The target is a Nudix hydrolase domain-containing protein from the Parcubacteria group.

Target sequence: MENKVSAATFIIIRPDRTILMQKRDDGRGKKIPYPNKWCFPGGAKEDYDKNYVDCVIREAMEEYDLKLKKEDCRLIHVYSHDYTENDHVFLCQIDENQEPMIREGAGMEWMKINKIKKLGPGLAWVQNEIISELEKNLK

Starting minibinder: SRLTPAESEEFEAIAERLLELLPIQKAAAERGGKASEADRKEFQKLTGRFIVLLVQNGGDDIDAQKLTYEEFEVVVRAAMERNRAQ

Backbone model:
Amino acid sequence: MENKVSAATFIIIRPDRTILMQKRDDGRGKKIPYPNKWCFPGGAKEDYDKNYVDCVIREAMEEYDLKLKKEDCRLIHVYSHDYTENDHVFLCQIDENQEPMIREGAGMEWMKINKIKKLGPGLAWVQNEIISELEKNLK
Amino acid sequence: SRLTPAESEEFEAIAERLLELLPIQKAAAERGGKASEADRKEFQKLTGRFIVLLVQNGGDDIDAQKLTYEEFEVVVRAAMERNRAQ
């Protein structure tokens, strides 16, 4: 099949039902895709990741200093976009005692789903598919 | 089964449609090309939904991009048999 980059998206949710959103930087004078747009966290799956949930656990630690457990991560959607085929989207619950530390980027914010829905064109990628699946899994 | 009756029907329909699309995708690749954009988009969409339902039904997650078309067909057929047996 086509040999595109394997990637995962991880939606981190706290018990208060707020979701971690990351704001992309403006490119610092370079043209980048989706400058100043909000997105869910994500990363490329590497060959040493045994599966996609291991990729999510590794990337959450590397990007946000967040410890995730496999049993708290649920696959909710798989979709293809720009450079990634079969992006795996996980909903990952964490307890409220962890404080994320973003390594880089323009910022982060914990948002309730209703605020995320209102971002509209402020969202990077075609995130509307993810939001629809996320709502089904939050009922 | 870990799927609802509606989800199980959806899973079966998706798997059947993937088996119809697989020869088209494989034949195009064997000619050194790609299937039509419409066929590729349908295949991608159904592959994604298939993976979600496969995992929800207790199957192992897969990296479909690293499978040959023949290997993916085996996965799809095995998943159909498992679903029907439940």

All structures and binding changes here are computational predictions, not laboratory observations.

## Round 1: E16K and Q44K

Status of E16K with Q44K: predicted affinity improves over the starting design. Binder position 16, in helix 1, has no lasting contact with the target before or after. In helix 2, Gln44 rests against the target's Glu85, whereas Lys44 sits near the target's Lys4, another positive charge. These contacts don't explain the gain. Both substitutions carry forward into the parent, the best design so far.

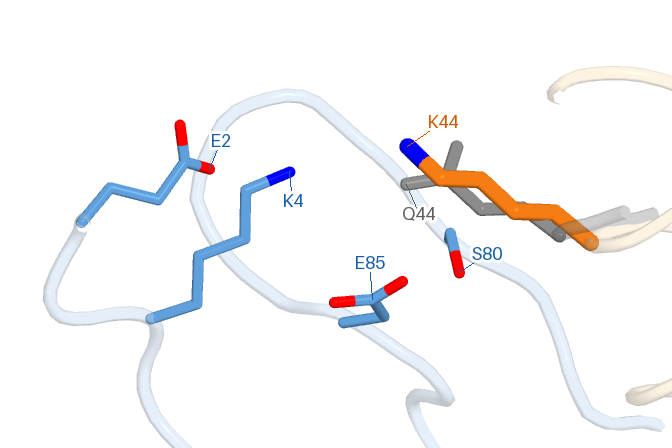
Q44K with target residues Glu2, Lys4, Ser80 and Glu85, showing the old side chain in gray, the new one in orange and the target's residues in blue. These views use one predicted model apiece and draw its polar contacts as dashes; the text counts only contacts that most of the models share.

## Round 2: V55N

For this binder, V55N is predicted to hinder binding severely. The parent's Val55, in helix 2, nestles against Leu75 on a target strand. With asparagine there, the model finds no reliable binding arrangement. A polar amide is probably a poor partner for that greasy leucine, and the parent keeps its valine.

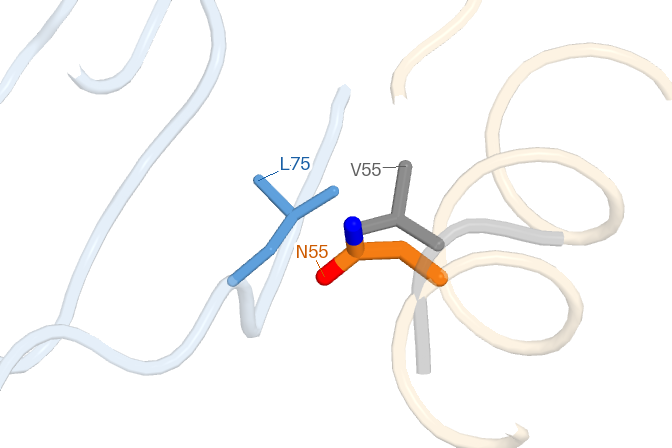
V55N beside the target's Leu75.

## Round 3: K34L and Q56D

K34L with Q56D versus the parent: far weaker in the prediction. The binder's loop residue Lys34 only grazes the target's Glu2, while Gln56 in helix 2 hydrogen-bonds to the backbone of the target's Leu75. The variant cannot be placed with confidence. Aspartate is shorter than glutamine and cannot donate a hydrogen bond, which may matter, though leucine also removes a charge near Glu2. Neither is kept.

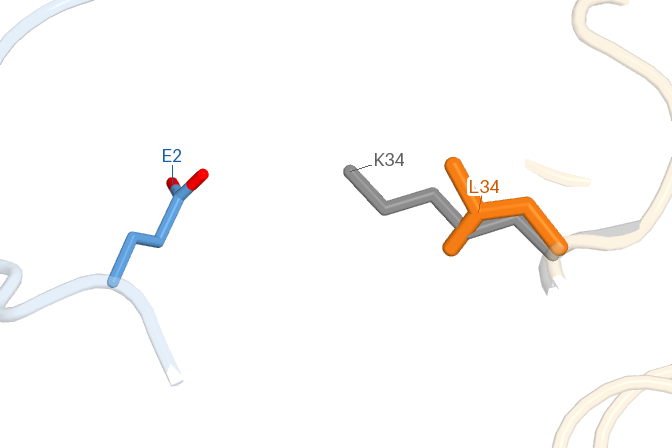
K34L near the target's Glu2, with the variant overlaid on the parent's pose.

## Round 4: Q65N

Once Q65N is in the sequence, predicted affinity is higher. In the binder loop after helix 2, Gln65 hydrogen-bonds to the target's Ser6 and leans on Glu85. Asn65 still leans on Glu85, now touches Lys4, and hydrogen-bonds to the target's Asn86 and the backbone of Val5 and Glu85. Its own backbone also pairs with that of the target's Asn3 and Lys4.

Asparagine offers the same amide on a shorter arm, which plausibly lets the loop settle closer. This becomes the parent.

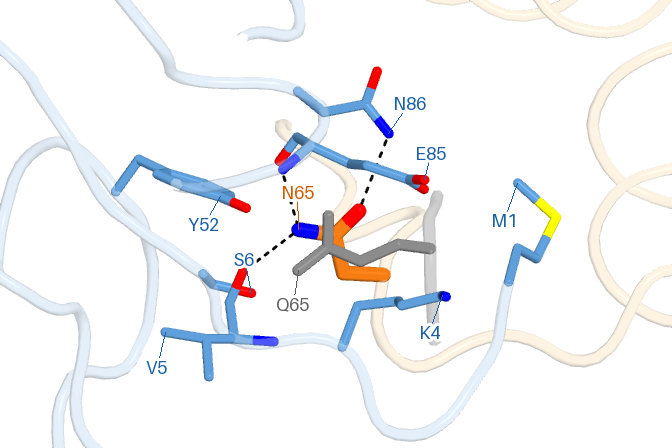
Q65N among target residues Met1, Lys4, Val5, Ser6, Tyr52, Glu85 and Asn86.

## Round 5: A29K, D60E and I62P

Status of A29K, D60E and I62P together: computed affinity improves over the parent. Binder positions 29, in helix 1, and 60, in the loop, stay clear of the target. Pro62 gives up Ile62's faint contact with the target's Tyr52 and His88.

Elsewhere, the binder's Gln56 regains its hydrogen bond to the target's Leu75 backbone, while Lys44 loses a salt bridge it had formed with Glu85. Proline may stiffen the loop usefully, but the contacts offer no clear explanation. All three are retained.

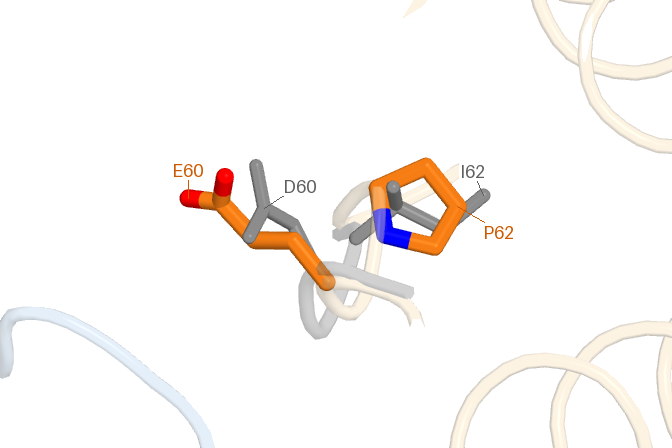
I62P and D60E, with no target residue close enough to draw.

## Round 6: V55L and K66M

For this binder, V55L with K66M is expected to hinder binding. Despite being larger, Leu55 makes less contact with the target's Leu75 than valine does. In the loop, Lys66 forms a salt bridge with the target's Asp47 while lying near the like-charged Lys45; Met66 merely brushes the target's Lys4.

The binder's Val52 also loses touch with the target's Leu75 and Ile76, and Gln56 loses its backbone hydrogen bond. Leucine may be nudging helix 2 off the strand, though its effect isn't isolated. The parent stays.

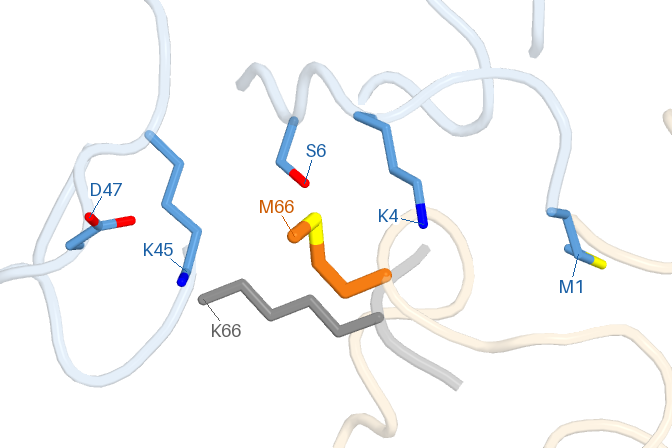
K66M with target residues Met1, Lys4, Ser6, Lys45 and Asp47.

## Round 7: V52A and D61Y

V52A with D61Y versus the parent: much weaker, as modelled. The binder's Val52, in helix 2, lies across the target strand from Leu75 to Val78, and loop residue Asp61 hydrogen-bonds to the target's His88. No dependable complex emerges for the variant. Alanine would cover less of the strand, and tyrosine puts a bulky ring in place of a small carboxylate. Either could be responsible, and both are dropped.

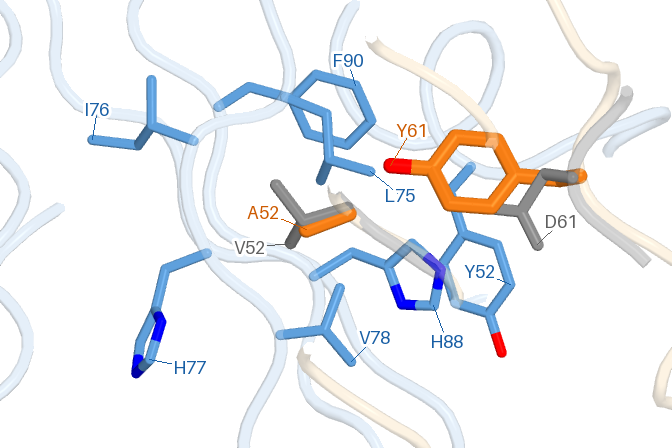
D61Y and V52A overlaid on the parent's pose, with target residues including Leu75 to Val78 and His88.

## Round 8: N65S and Y69H

Once N65S and Y69H are in the sequence, expected affinity is lower. In the current parent, Asn65 hydrogen-bonds to the target's Ser6, Asn86 and Glu85 backbone. Ser65 only skims the target, probably because its short hydroxyl cannot span those partners. In helix 3, His69 loses Tyr69's light touch on the target's Met1, and the binder's Asp63 also loses its salt bridge to the target's Lys45. The parent is unchanged.

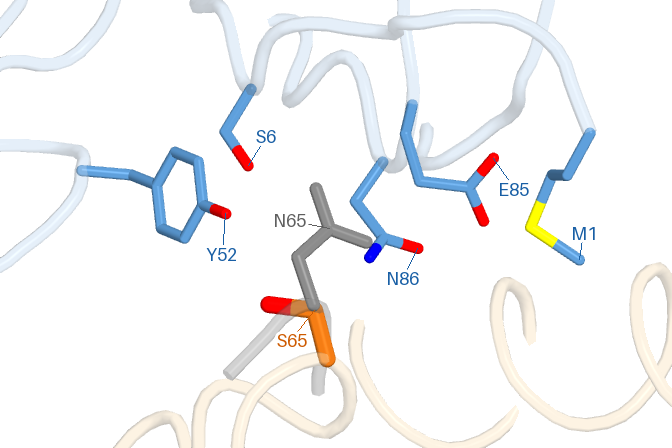
N65S with target residues Met1, Ser6, Tyr52, Glu85 and Asn86.

## Round 9: D39N and K66D

Status of D39N with K66D: predicted affinity is about the same as the parent's. Binder position 39, in helix 2, makes no persistent contact either way. Asp66 leaves behind both Lys66's attraction to the target's Asp47 and its repulsion from Lys45. Those losses may roughly cancel. Neither substitution is adopted.

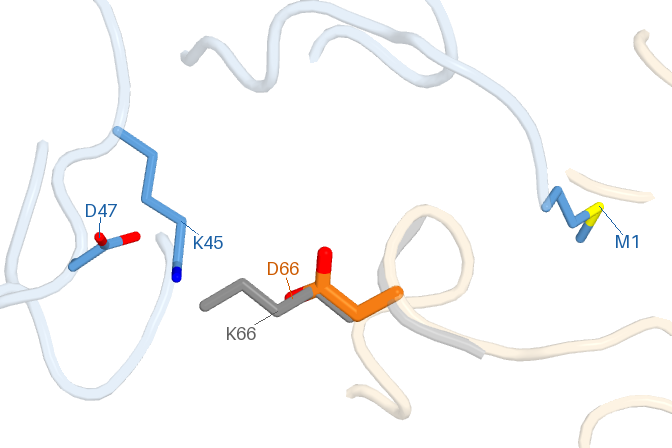
K66D near the target's Met1, Lys45 and Asp47.

## Round 10: T47N, D61V and K66Y

For this binder, combining T47N, D61V and K66Y is predicted to hinder binding greatly. The binder's Thr47, in helix 2, just reaches the target's Asn86, Asp61 bonds to His88, and Lys66 pairs with Asp47. The variant's placement is uncertain. Valine's side chain cannot hydrogen-bond to histidine, making it a reasonable suspect, but the other substitutions may contribute. All are discarded.

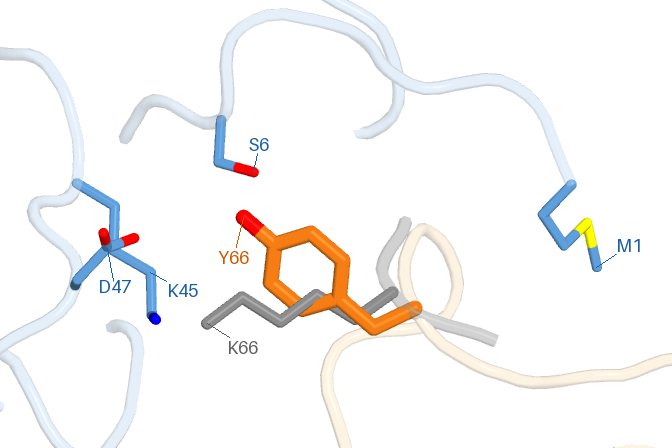
K66Y with target residues Met1, Ser6, Lys45 and Asp47.

## Round 11: G48H, D61T and D63M

G48H, D61T and D63M versus the parent: far weaker by prediction. Gly48 in helix 2 lies just within reach of the target's Val78 and Asn86, where histidine may be too big. The binder's Asp63 forms a salt bridge with the target's Lys45 and both hydrogen-bonds to and rests against Tyr52. Methionine cannot make that salt bridge, and Thr61 removes the carboxylate facing the target's His88. With no trustworthy pose, these causes can't be separated. The parent stands.

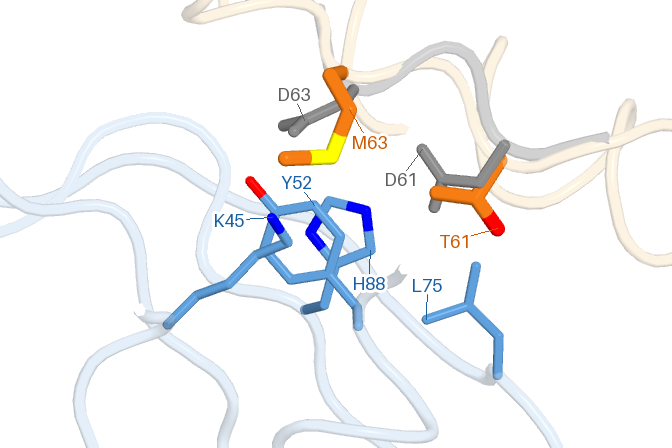
D63M and D61T overlaid on the parent's pose, with the target's Lys45, Tyr52, Leu75 and His88.

## Round 12: V52T

Once V52T is in the sequence, computed affinity is essentially unchanged. The binder's Thr52 trades valine's snug contact along the target strand for a hydrogen bond to the backbone of Val78. Threonine has nearly valine's shape, and its hydroxyl apparently makes up for the lost nonpolar contact. Valine remains in the parent.

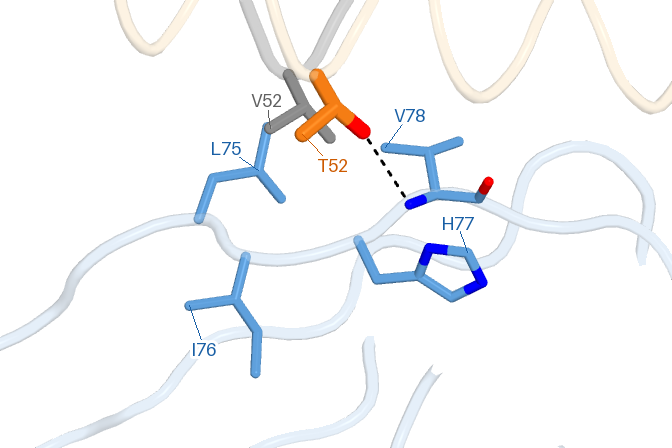
V52T against the target's Leu75, Ile76, His77 and Val78.

## Round 13: I51Y, A64E and L67E

Status of I51Y, A64E and L67E together: predicted affinity falls far below the parent's. Ile51 in helix 2 sits against the target's Val78, whereas Tyr51 only glances off Leu75. In the loop, Glu64 presses on the target's Asn86 more than alanine does, and Glu67 loses leucine's slight contact with Met1. The binder's Asp63 also stops resting against the target's Tyr52. A poorly fitting ring at 51 could explain the drop, as could the added negative charges. None is kept.

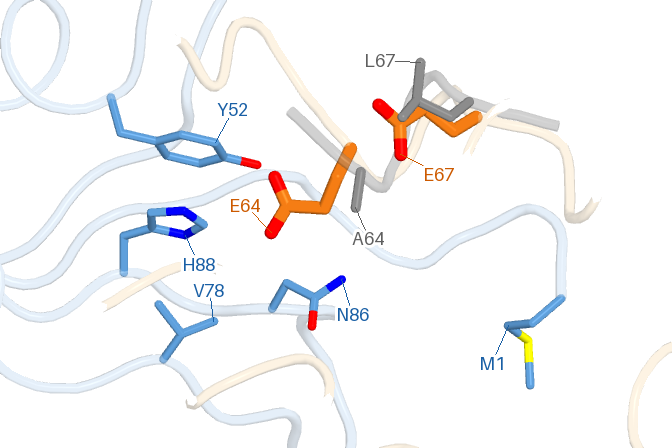
A64E and L67E with target residues Met1, Tyr52, Val78, Asn86 and His88.

## Round 14: L67I

For this binder, L67I is modelled as roughly binding-neutral. Both side chains make only glancing contact with the target's Met1, so this loop position seems indifferent to where the chain branches. The parent keeps leucine.

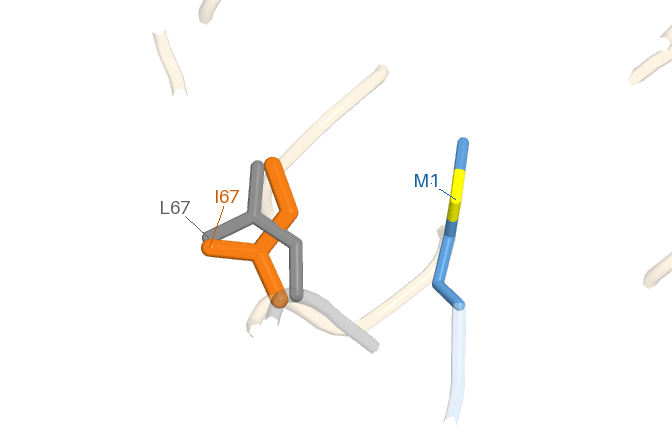
L67I beside the target's Met1.

## Round 15: K44Q, D63Q and K66R

K44Q, D63Q and K66R versus the parent: about equivalent in predicted strength. The binder's Lys44 now pairs with the target's Glu2, sits near Lys4 and touches Ser80; Gln44 keeps only the Ser80 contact. Gln63 replaces aspartate's salt bridge and Tyr52 contacts with hydrogen bonds to the target's Lys45 and Lys50 backbone. Arg66 has the same charged neighbours as lysine. Polar replacements seem acceptable in this combination, but the parent stays.

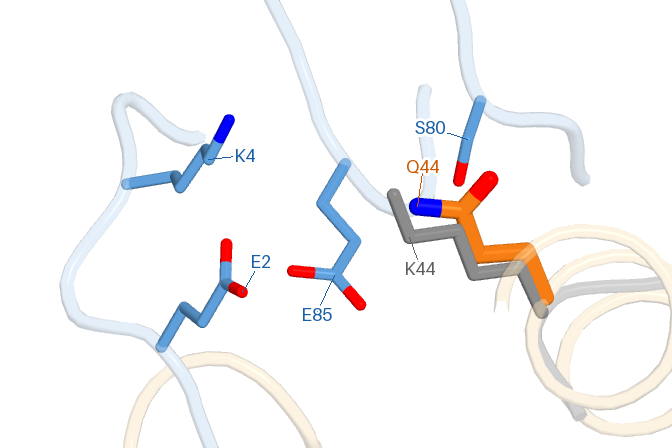
K44Q with target residues Glu2, Lys4, Ser80 and Glu85.

## Round 16: A35P, K44G and T47R

Once A35P, K44G and T47R are in the sequence, expected affinity is about the same. Binder loop position 35 stays off the target, and Gly44 loses all of lysine's contacts. Arg47, much longer than threonine, forms a salt bridge with the target's Glu85 and lies against Asn86, hydrogen-bonding to it. Gains at 47 may offset losses at 44. The set is not carried forward.

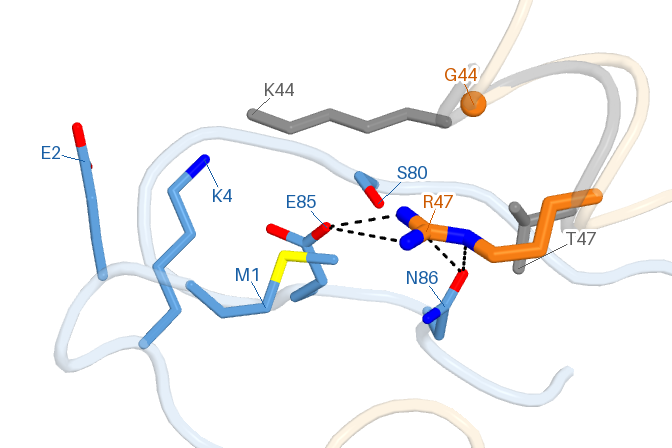
T47R and K44G with target residues Met1, Glu2, Lys4, Ser80, Glu85 and Asn86.

## Round 17: V52E

Status of V52E: predicted affinity is greatly diminished versus the parent. The binder's Val52 fits along the target's Leu75 to Val78, and with glutamate there the model cannot settle on a complex. Since threonine is tolerated, the likely trouble is forcing a longer, charged side chain into a close-fitting, largely nonpolar site. It is not kept.

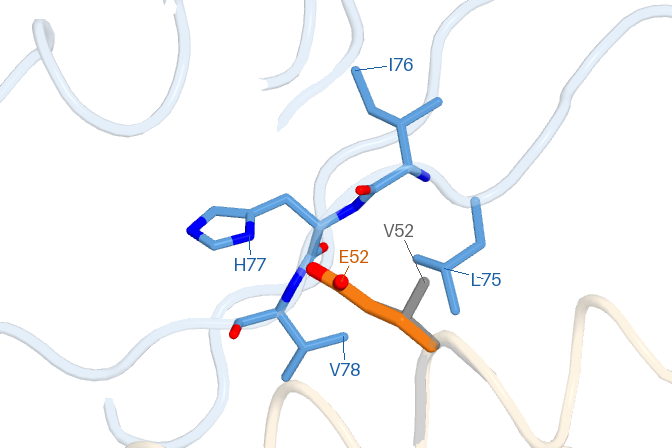
V52E overlaid on the parent's pose, with the target's Leu75, Ile76, His77 and Val78.

## The final design

The best design is the one from round 5, carrying E16K, A29K, Q44K, D60E, I62P and Q65N. It is predicted to bind far better than the starting design, with a confidently modelled interface.

Final sequence: SRLTPAESEEFEAIAKRLLELLPIQKAAKERGGKASEADRKEFKKLTGRFIVLLVQNGGEDPDANKLTYEEFEVVVRAAMERNRAQ

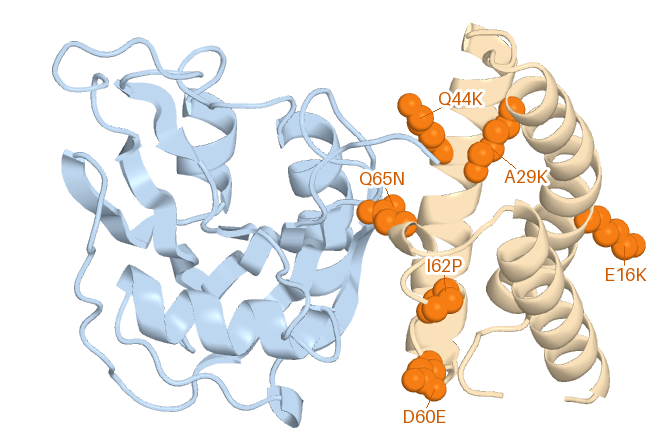
The whole final complex, with the target in pale blue, the binder in pale orange and side chains that differ from the start as orange spheres.

## What the predictions favor

Against the target strand from Leu75 to Val78, the predictions favor branched, uncharged side chains on helix 2: Ile51, valine or threonine at 52, and Val55, with Gln56 bonding to the strand's backbone. Avoid glutamate at 52 and asparagine at 55, each very costly alone. Extra bulk at 48, 51 or 55 also looks risky, though it was tried only in combinations.

In the binder's following loop, they favor precise polar contacts. Asn65, facing the target's Ser6, Glu85 and Asn86, is the only improvement traced to a single substitution. Asp61, facing His88, is worth preserving: every variant replacing it fares far worse, although each has other changes too. Position 63 appears to need a polar partner for the target's Lys45, either aspartate or glutamine.

Binder positions 44 and 66 seem more forgiving, perhaps because each faces target charges of both signs, so that a salt bridge there comes with a repulsion beside it.